Target: UL30 family ribosomal protein from a Candidatus Aenigmatarchaeota archaeon.

Target sequence: MELAVLRVRGRVGVREDVERTMRMLGLHTKHALALVPKSSEIVGMIKKSEDYVTWGEAEEKTLEMLKEKGKGNVYRLAPPRGGFKTLKKRWPKGDLGYRGNDINDLIKRML

Starting nanobody, numbered sequentially: QVQLVESGGGLVQAGGSLRLSCAASRRTFFPNAMAWFRQAPGKEREFVAKIRWSDGSTTYGDSVKGRFTISRDNAEYLVYLQMDSLKPEDTAVYYCAAIWEFSGGDYTFEHYYWGQGTQVTVSS

Predicted starting complex, target first:
Amino acid sequence: MELAVLRVRGRVGVREDVERTMRMLGLHTKHALALVPKSSEIVGMIKKSEDYVTWGEAEEKTLEMLKEKGKGNVYRLAPPRGGFKTLKKRWPKGDLGYRGNDINDLIKRML
Amino acid sequence: QVQLVESGGGLVQAGGSLRLSCAASRRTFFPNAMAWFRQAPGKEREFVAKIRWSDGSTTYGDSVKGRFTISRDNAEYLVYLQMDSLKPEDTAVYYCAAIWEFSGGDYTFEHYYWGQGTQVTVSS
């Protein structure tokens, strides 16, 4: 099962250790999406970055759509149609952190 | 959950050839690289060959260079290991692996998914 991790905030004011963790995930810029395997080590890296990312389980349909955009496991997506609620609060009140299967609807709005 | 399934192993005489295949259980599978490793009884797992998904570049272990060839199909869902000029020393369980690579600054971490293995036995 692949996890989708989307960086929703830019580089301004990010502690170096958190920025490094996002770079390890391939999340170099705002709106970058990484497809990563589910493991305790990788979930740990995601949670370290949770103030800057949103994430969840990628559905097969979503993976198929992303595969058509290119090769590899990192994608630069468009801004979401309809925007974000807020980048200051965790899902469901805002857009940060774990959103489970709702990550798939967000990705679709950014393709 | 992705599963990797190896096939094509068996018994072969020295000097012969075998072709191993590795299939992912689904086509929406996004590793950075695919690789073959092998393990003979009582020995540590040894790197054999790797193919990078992004550009198709290949790397080989010294003991197999020039004799083995890693490749992938046009659909990029299958990985092959063509093994020529086989020697008794090539006898081992061969494992397919999918590799995700994570690096930032000086830090590097790799995550592996492993296949179940296929036996290759090369007789004298």

Every structure and binding outcome described here was predicted by computation, not measured.

## Mutant 1: F109N

In the binder's CDR3, F109 lay against target residues E41 and I42. Replacing it with asparagine was expected to reduce affinity sharply, and the starting design remained the baseline. The mutant could not be placed reliably on the target, perhaps because a small polar amide could not cover I42 as the ring had.

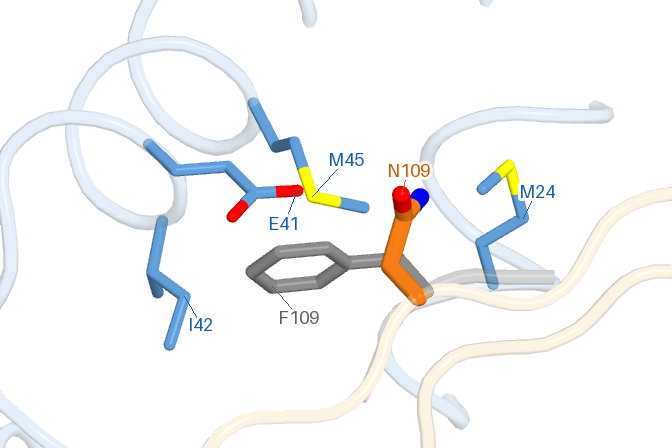
F109N beside target M24, E41, I42 and M45, with the old side chain gray, the new one orange and target residues blue. Only one of the repeated predictions is pictured each time, with dashes for its possible hydrogen bonds; the text follows the consensus of the predictions, so the two can differ.

## Mutant 2: S103Q and Y107H

Two CDR3 residues changed: S103, which grazed target R23 and M24, and Y107, which rested on target R20 and M24. The pair was expected to enhance affinity and became the baseline. Both new side chains kept the same neighbors. Elsewhere, the binder's F29 backbone gained a hydrogen bond to target K67, and binder Y77 moved its hydrogen bond from K67 to the target's G72 backbone. These distant adjustments may have helped, but neither substitution could be credited alone.

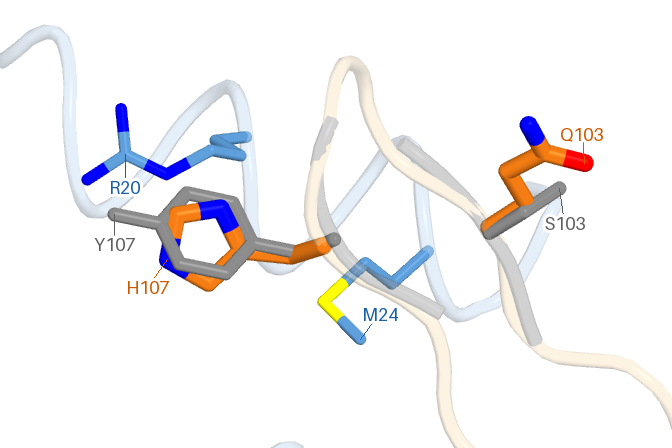
Y107H and S103Q with target R20 and M24.

## Mutant 3: Q103N

Binder Q103, at the fringe of target R23 and M24, was shortened to asparagine. Expected affinity was essentially unchanged, so the baseline kept glutamine. N103 made the same marginal contacts, and a new hydrogen bond from the binder's G104 backbone to target R23 brought no evident benefit.

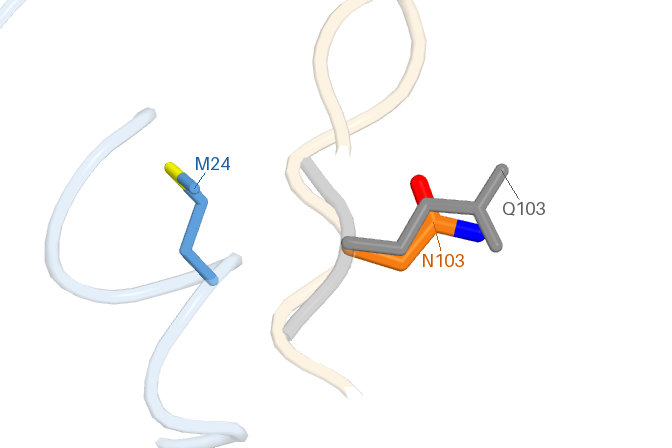
Q103N next to target M24.

## Mutant 4: F30M

Methionine replaced F30 in CDR1, whose ring sat among target L35, L63, K67, N73 and Y75. A large reduction in affinity was expected. M30 reached only K67 and Y75, and the binder's F29 and Y77 hydrogen bonds disappeared. A slender, flexible chain apparently could not fill the space occupied by a broad ring, despite being hydrophobic.

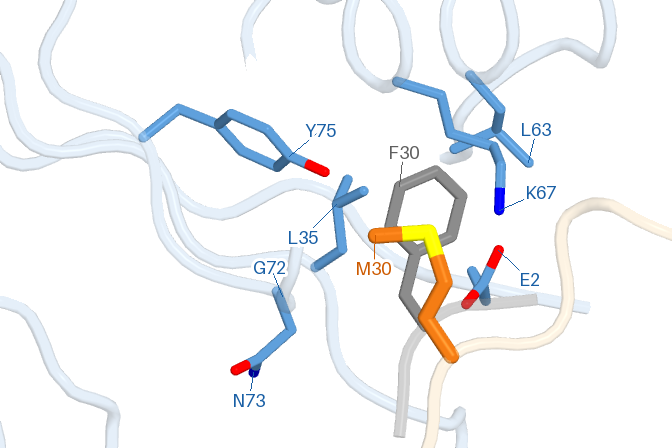
F30M among target E2, L35, L63, K67, G72, N73 and Y75.

## Mutant 5: T28I and Q103S

CDR1 residue T28, which hydrogen-bonded to target E60 and nestled against E60, L63 and E64, became isoleucine, while binder Q103, near target R23 and M24, reverted to serine. This mutant was expected to reduce affinity greatly. No dependable binding arrangement emerged. Losing the hydroxyl that bonded to E60 was a plausible cause, though the reversion may also have contributed.

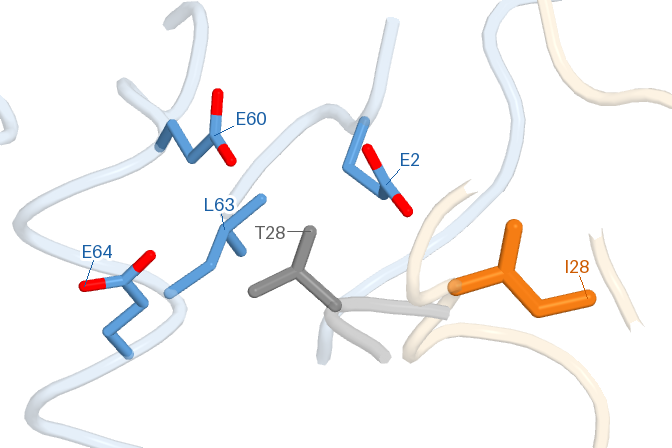
T28I with target E2, E60, L63 and E64.

## Mutant 6: Q103S and H107D

The same reversion of peripheral Q103 was paired with aspartate in place of binder H107, which leaned on target R20 and M24. Together they were expected to reduce affinity. D107 formed a salt bridge with R20 and still touched M24, and S103 stayed marginal, but the binder's F29 and Y77 hydrogen bonds were lost. An exposed charge pair may repay little of the cost of shedding water, although the two substitutions' effects were not separable.

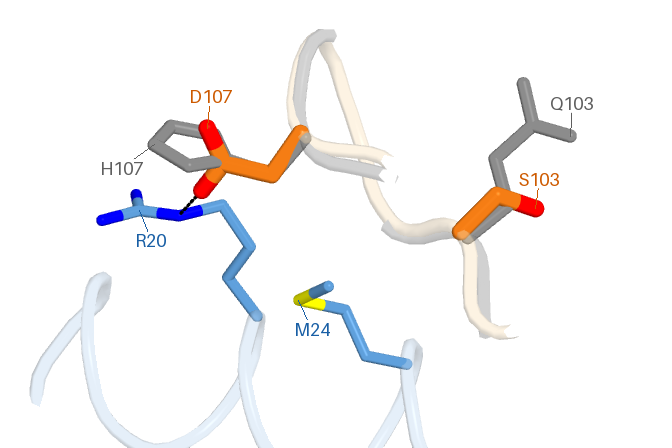
H107D and Q103S beside target R20 and M24.

## Mutant 7: T28L

Binder T28, the hydrogen-bond partner of target E60, was changed to leucine on its own. Affinity was expected to be much reduced. L28 still contacted target E60, L63 and E64, and binder Y113 newly met target P37, but the hydrogen bond to E60 went, along with those from binder F29 and Y77. Nonpolar contact seemed a poor replacement for a small hydroxyl-bearing side chain beside this acidic helix.

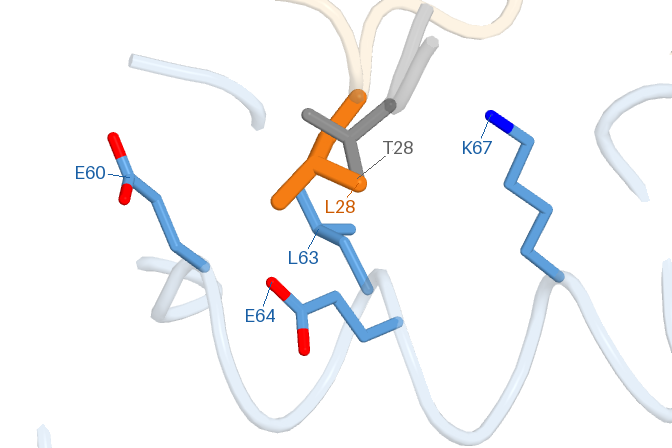
T28L against target E60, L63, E64 and K67.

## Mutant 8: R27D and F30D

Aspartate replaced two CDR1 residues: R27, which had a backbone hydrogen bond to target K67 and a salt bridge to E68, and F30, which filled the site around target L35, L63 and Y75. The pair was expected to reduce affinity severely, and the modelled complex was unreliable. Likely reasons were repulsion from E68 and a charge in a largely nonpolar site, in unknown proportions.

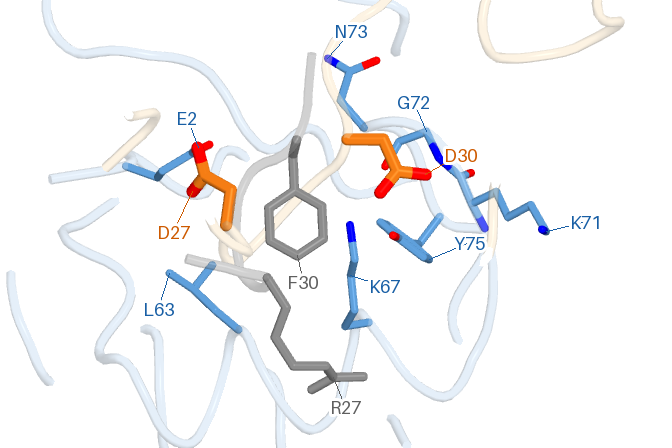
F30D and R27D laid onto the earlier design's pose, with target E2, L63, K67, K71, G72, N73 and Y75.

## Mutant 9: F29T and Y113R

This mutant altered F29 in CDR1, whose backbone bonded to target K67, and Y113 in CDR3, which had no lasting target contact. The expected result was a steep reduction in affinity. T29 only brushed target E2, and R113 remained unengaged. Binder T28 lost its bond to target E60 and its contact with E64, while binder R27 came near the like-charged target K67. Either substitution might have disturbed how CDR1 was seated.

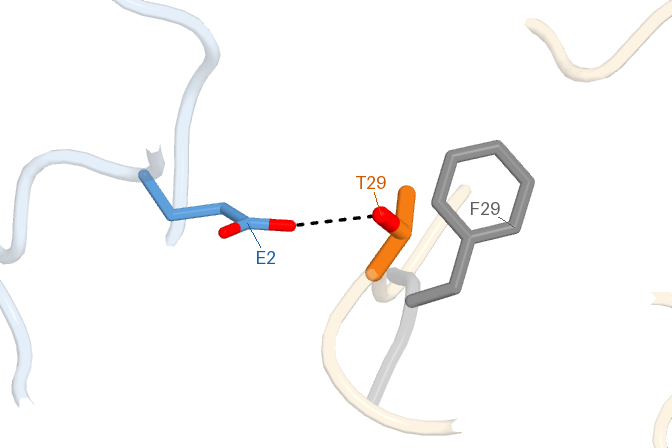
F29T near target E2.

## Mutant 10: F30L

Leucine was tried at binder F30, between target L35, L63, K67, N73 and Y75. It was expected to reduce affinity substantially. The mutant had no trustworthy placement from which to read contacts. Together with F30M, it suggested that this site needed the size and flat shape of an aromatic ring.

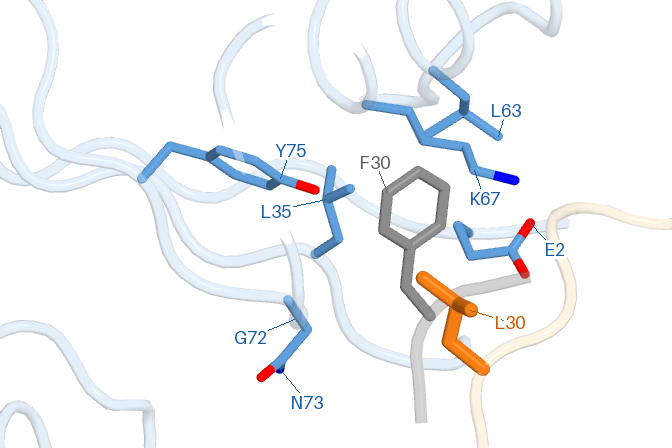
F30L with target E2, L35, L63, K67, G72, N73 and Y75.

## Mutant 11: G104V and F109L

In CDR3, valine replaced G104, which skimmed target R20 and M24, and leucine replaced F109, which covered target E41, I42 and M45. The combination was expected to reduce affinity heavily. The binder shifted, with V104 settling on M24 and M45 and L109 losing steady contact. Binder W100 gained target E2, L35 and V36, but CDR1 lost contacts with target L63, E64 and K67. New packing by one loop appeared to come at the other's expense.

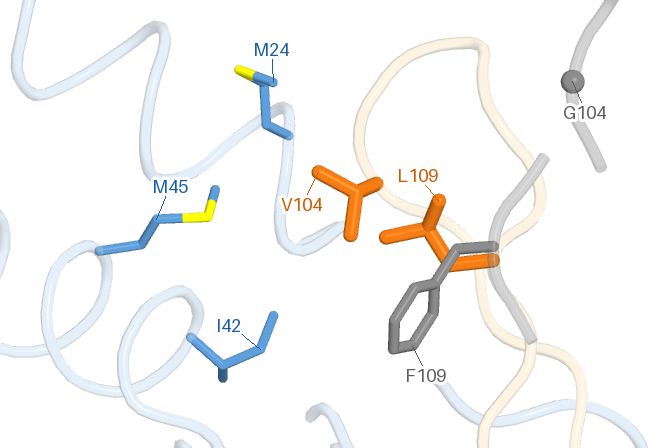
G104V and F109L with target M24, I42 and M45, the old binder laid onto the new pose.

## Mutant 12: R27N and F30S

Binder R27, partner of target K67 and E68, became asparagine, and binder F30, in the site lined by target L35, L63 and Y75, became serine. Greatly reduced affinity was expected, and the binder's position was left uncertain. Removing the ring could have sufficed, given the single substitutions at F30, but the arginine's charge was gone too.

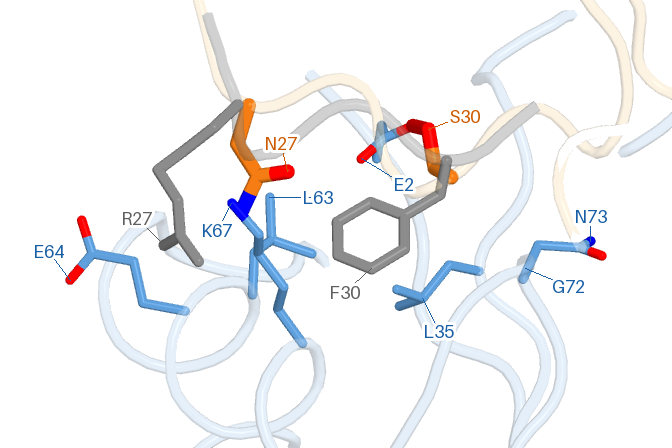
F30S and R27N among target E2, L35, L63, E64, K67, G72 and N73.

## Mutant 13: W53Q

Glutamine replaced W53 in CDR2, which made only glancing contact with the target loop at K71 and G72. This substitution was expected to enhance affinity, and it joined S103Q and Y107H in the baseline. Q53 touched the loop just as lightly. The binder's F30 backbone gained a hydrogen bond to target E2, while binder Y77 lost its bond to G72. A smaller polar residue may have suited this edge better, but the local contacts did not explain the gain.

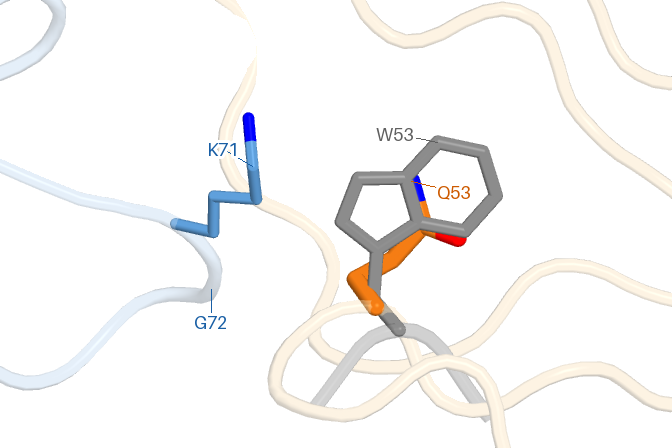
W53Q beside target K71 and G72.

## Mutant 14: F102M and G104E

CDR3 residue F102, which spanned target M24, L25, V36, I42 and M45, became methionine, and binder G104, at the margin of target R20, R23 and M24, became glutamate. These changes were expected to reduce affinity by a wide margin. No convincing complex was obtained. Loss of the ring or a new charge beside the hydrophobic patch could have been responsible, as could loss of glycine's flexibility.

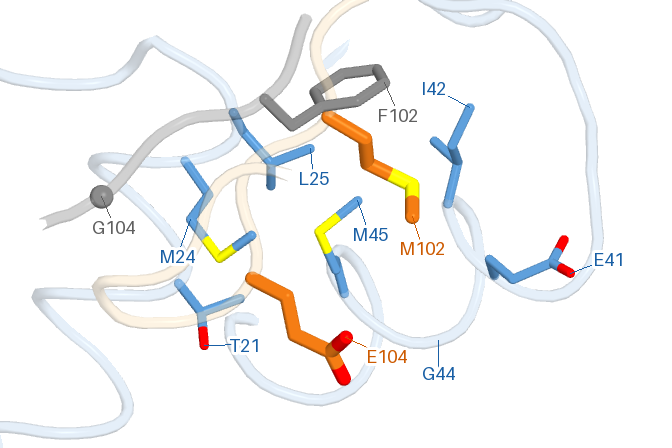
F102M and G104E laid onto the earlier design's pose, with target T21, M24, L25, E41, I42, G44 and M45.

## Mutant 15: Q103I and E110T

Both substitutions fell in CDR3, where Q103 lightly touched target R23 and M24 and E110 had no consistent partner. Enhanced affinity was expected, and both were carried into the baseline. I103 remained peripheral and T110 unengaged, so the contacts offered no explanation. An effect on loop shape or overall charge was possible.

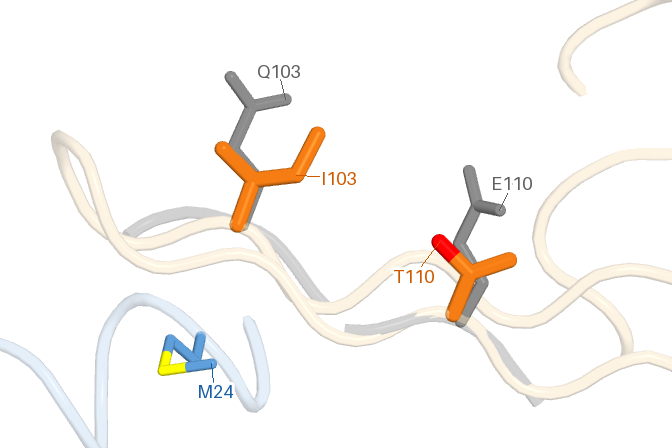
Q103I and E110T with target M24.

## Mutant 16: T28S

Serine removed just a methyl group from binder T28, which bonded to target E60 and fitted against E60, L63 and E64. The change was expected to reduce affinity. S28 kept the hydrogen bond but packed only against L63, and the binder's F29 backbone lost its bond to target K67. Threonine's methyl therefore seemed to help seat the loop, alongside its hydroxyl.

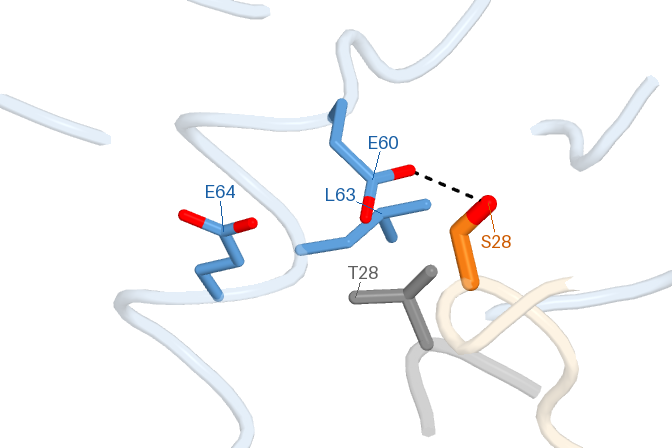
T28S against target E60, L63 and E64.

## Mutant 17: T28I and F109L

Isoleucine replaced binder T28, beside target E60, L63 and E64, and leucine replaced binder F109, over target E41 and I42. A major reduction in affinity was expected. I28 contacted E64 and K67 without bonding to E60, and L109 traded I42 for target M45. Binder R26 lost its salt bridge to E60, and binder F29 its bond to K67. Both loops probably fitted less well, though neither substitution was tested alone.

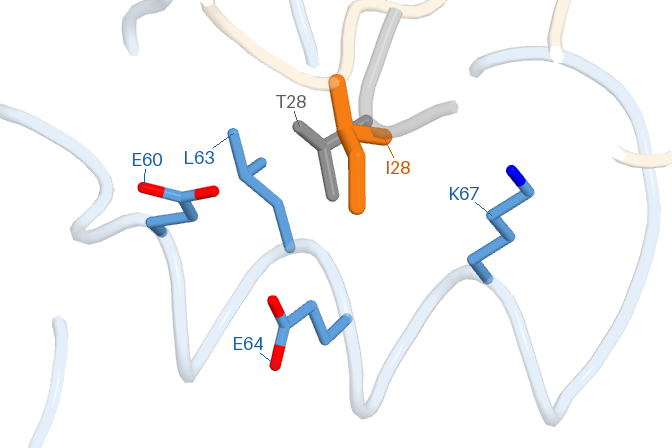
T28I with target E60, L63, E64 and K67.

## Mutant 18: S54T and F102L

This mutant changed S54 in CDR2, which skirted target K71 and G72, and F102 in CDR3, which covered target M24, L25, V36, I42 and M45. It was expected to leave affinity about level and was not adopted. T54 stayed marginal, and L102 retained M24, I42 and M45. Binder W100 gained a hydrogen bond to the target's L35 backbone and contact with N73, possibly offsetting leucine's shorter reach.

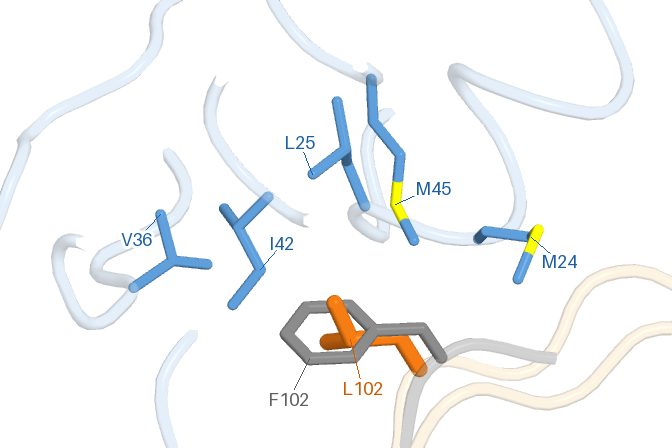
F102L among target M24, L25, V36, I42 and M45.

## Mutant 19: T28A and I103F

Binder T28, bonded to target E60, became alanine, while binder I103, just within reach of target R23 and M24, became phenylalanine. The pair was expected to reduce affinity strongly. A28 still touched target L63 and E64, and binder R26 gained packing against E60, but the hydrogen bonds from binder positions 28 and 29 were lost. Since F103 remained peripheral, the missing threonine was the likelier cause, though this was not isolated.

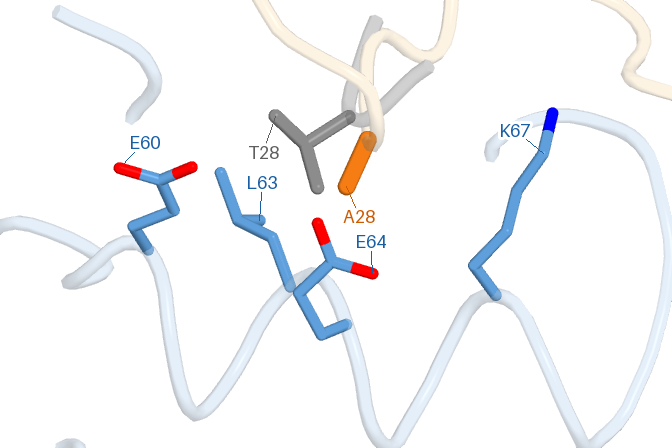
T28A beside target E60, L63, E64 and K67.

## What the predictions favored

The best design was mutant 15, carrying W53Q, S103I, Y107H and E110T relative to the start. Together these were expected to enhance affinity greatly, and the interface was predicted with confidence.

Final sequence: QVQLVESGGGLVQAGGSLRLSCAASRRTFFPNAMAWFRQAPGKEREFVAKIRQSDGSTTYGDSVKGRFTISRDNAEYLVYLQMDSLKPEDTAVYYCAAIWEFIGGDHTFTHYYWGQGTQVTVSS

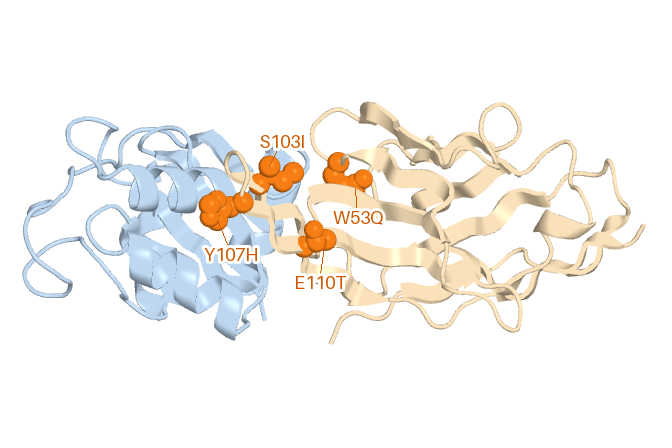
The whole final complex, with the target pale blue, the binder pale orange and side chains that differ from the start as orange spheres.

In CDR1, the predictions favored phenylalanine at position 30, filling the site formed by target L35, L63, K67, N73 and Y75. They favored threonine at 28, with a hydroxyl for target E60 and a methyl for packing along that helix. Around these, binder R26 paired with E60, and the backbones of binder R27 and F29 bonded to K67.

In CDR3, they favored a sizeable hydrophobic residue at 102 over target M24, I42 and M45: phenylalanine, although leucine was tolerated alongside S54T. Binder F109 covered target E41 and I42, and every mutant that replaced it fared much worse. Binder H107 lay on target R20 and M24, and binder W100 and H111 on target P37.

Predicted gains came from substitutions around the rim that left this core intact. The predictions argued against smaller or nonaromatic residues at binder positions 30 and 109, any tested replacement of T28 and, on the evidence of paired substitutions only, changes at R27, F29 or G104. A new salt bridge or extra packing did not raise predicted affinity when CDR1 lost its hydrogen bonds in the same mutant.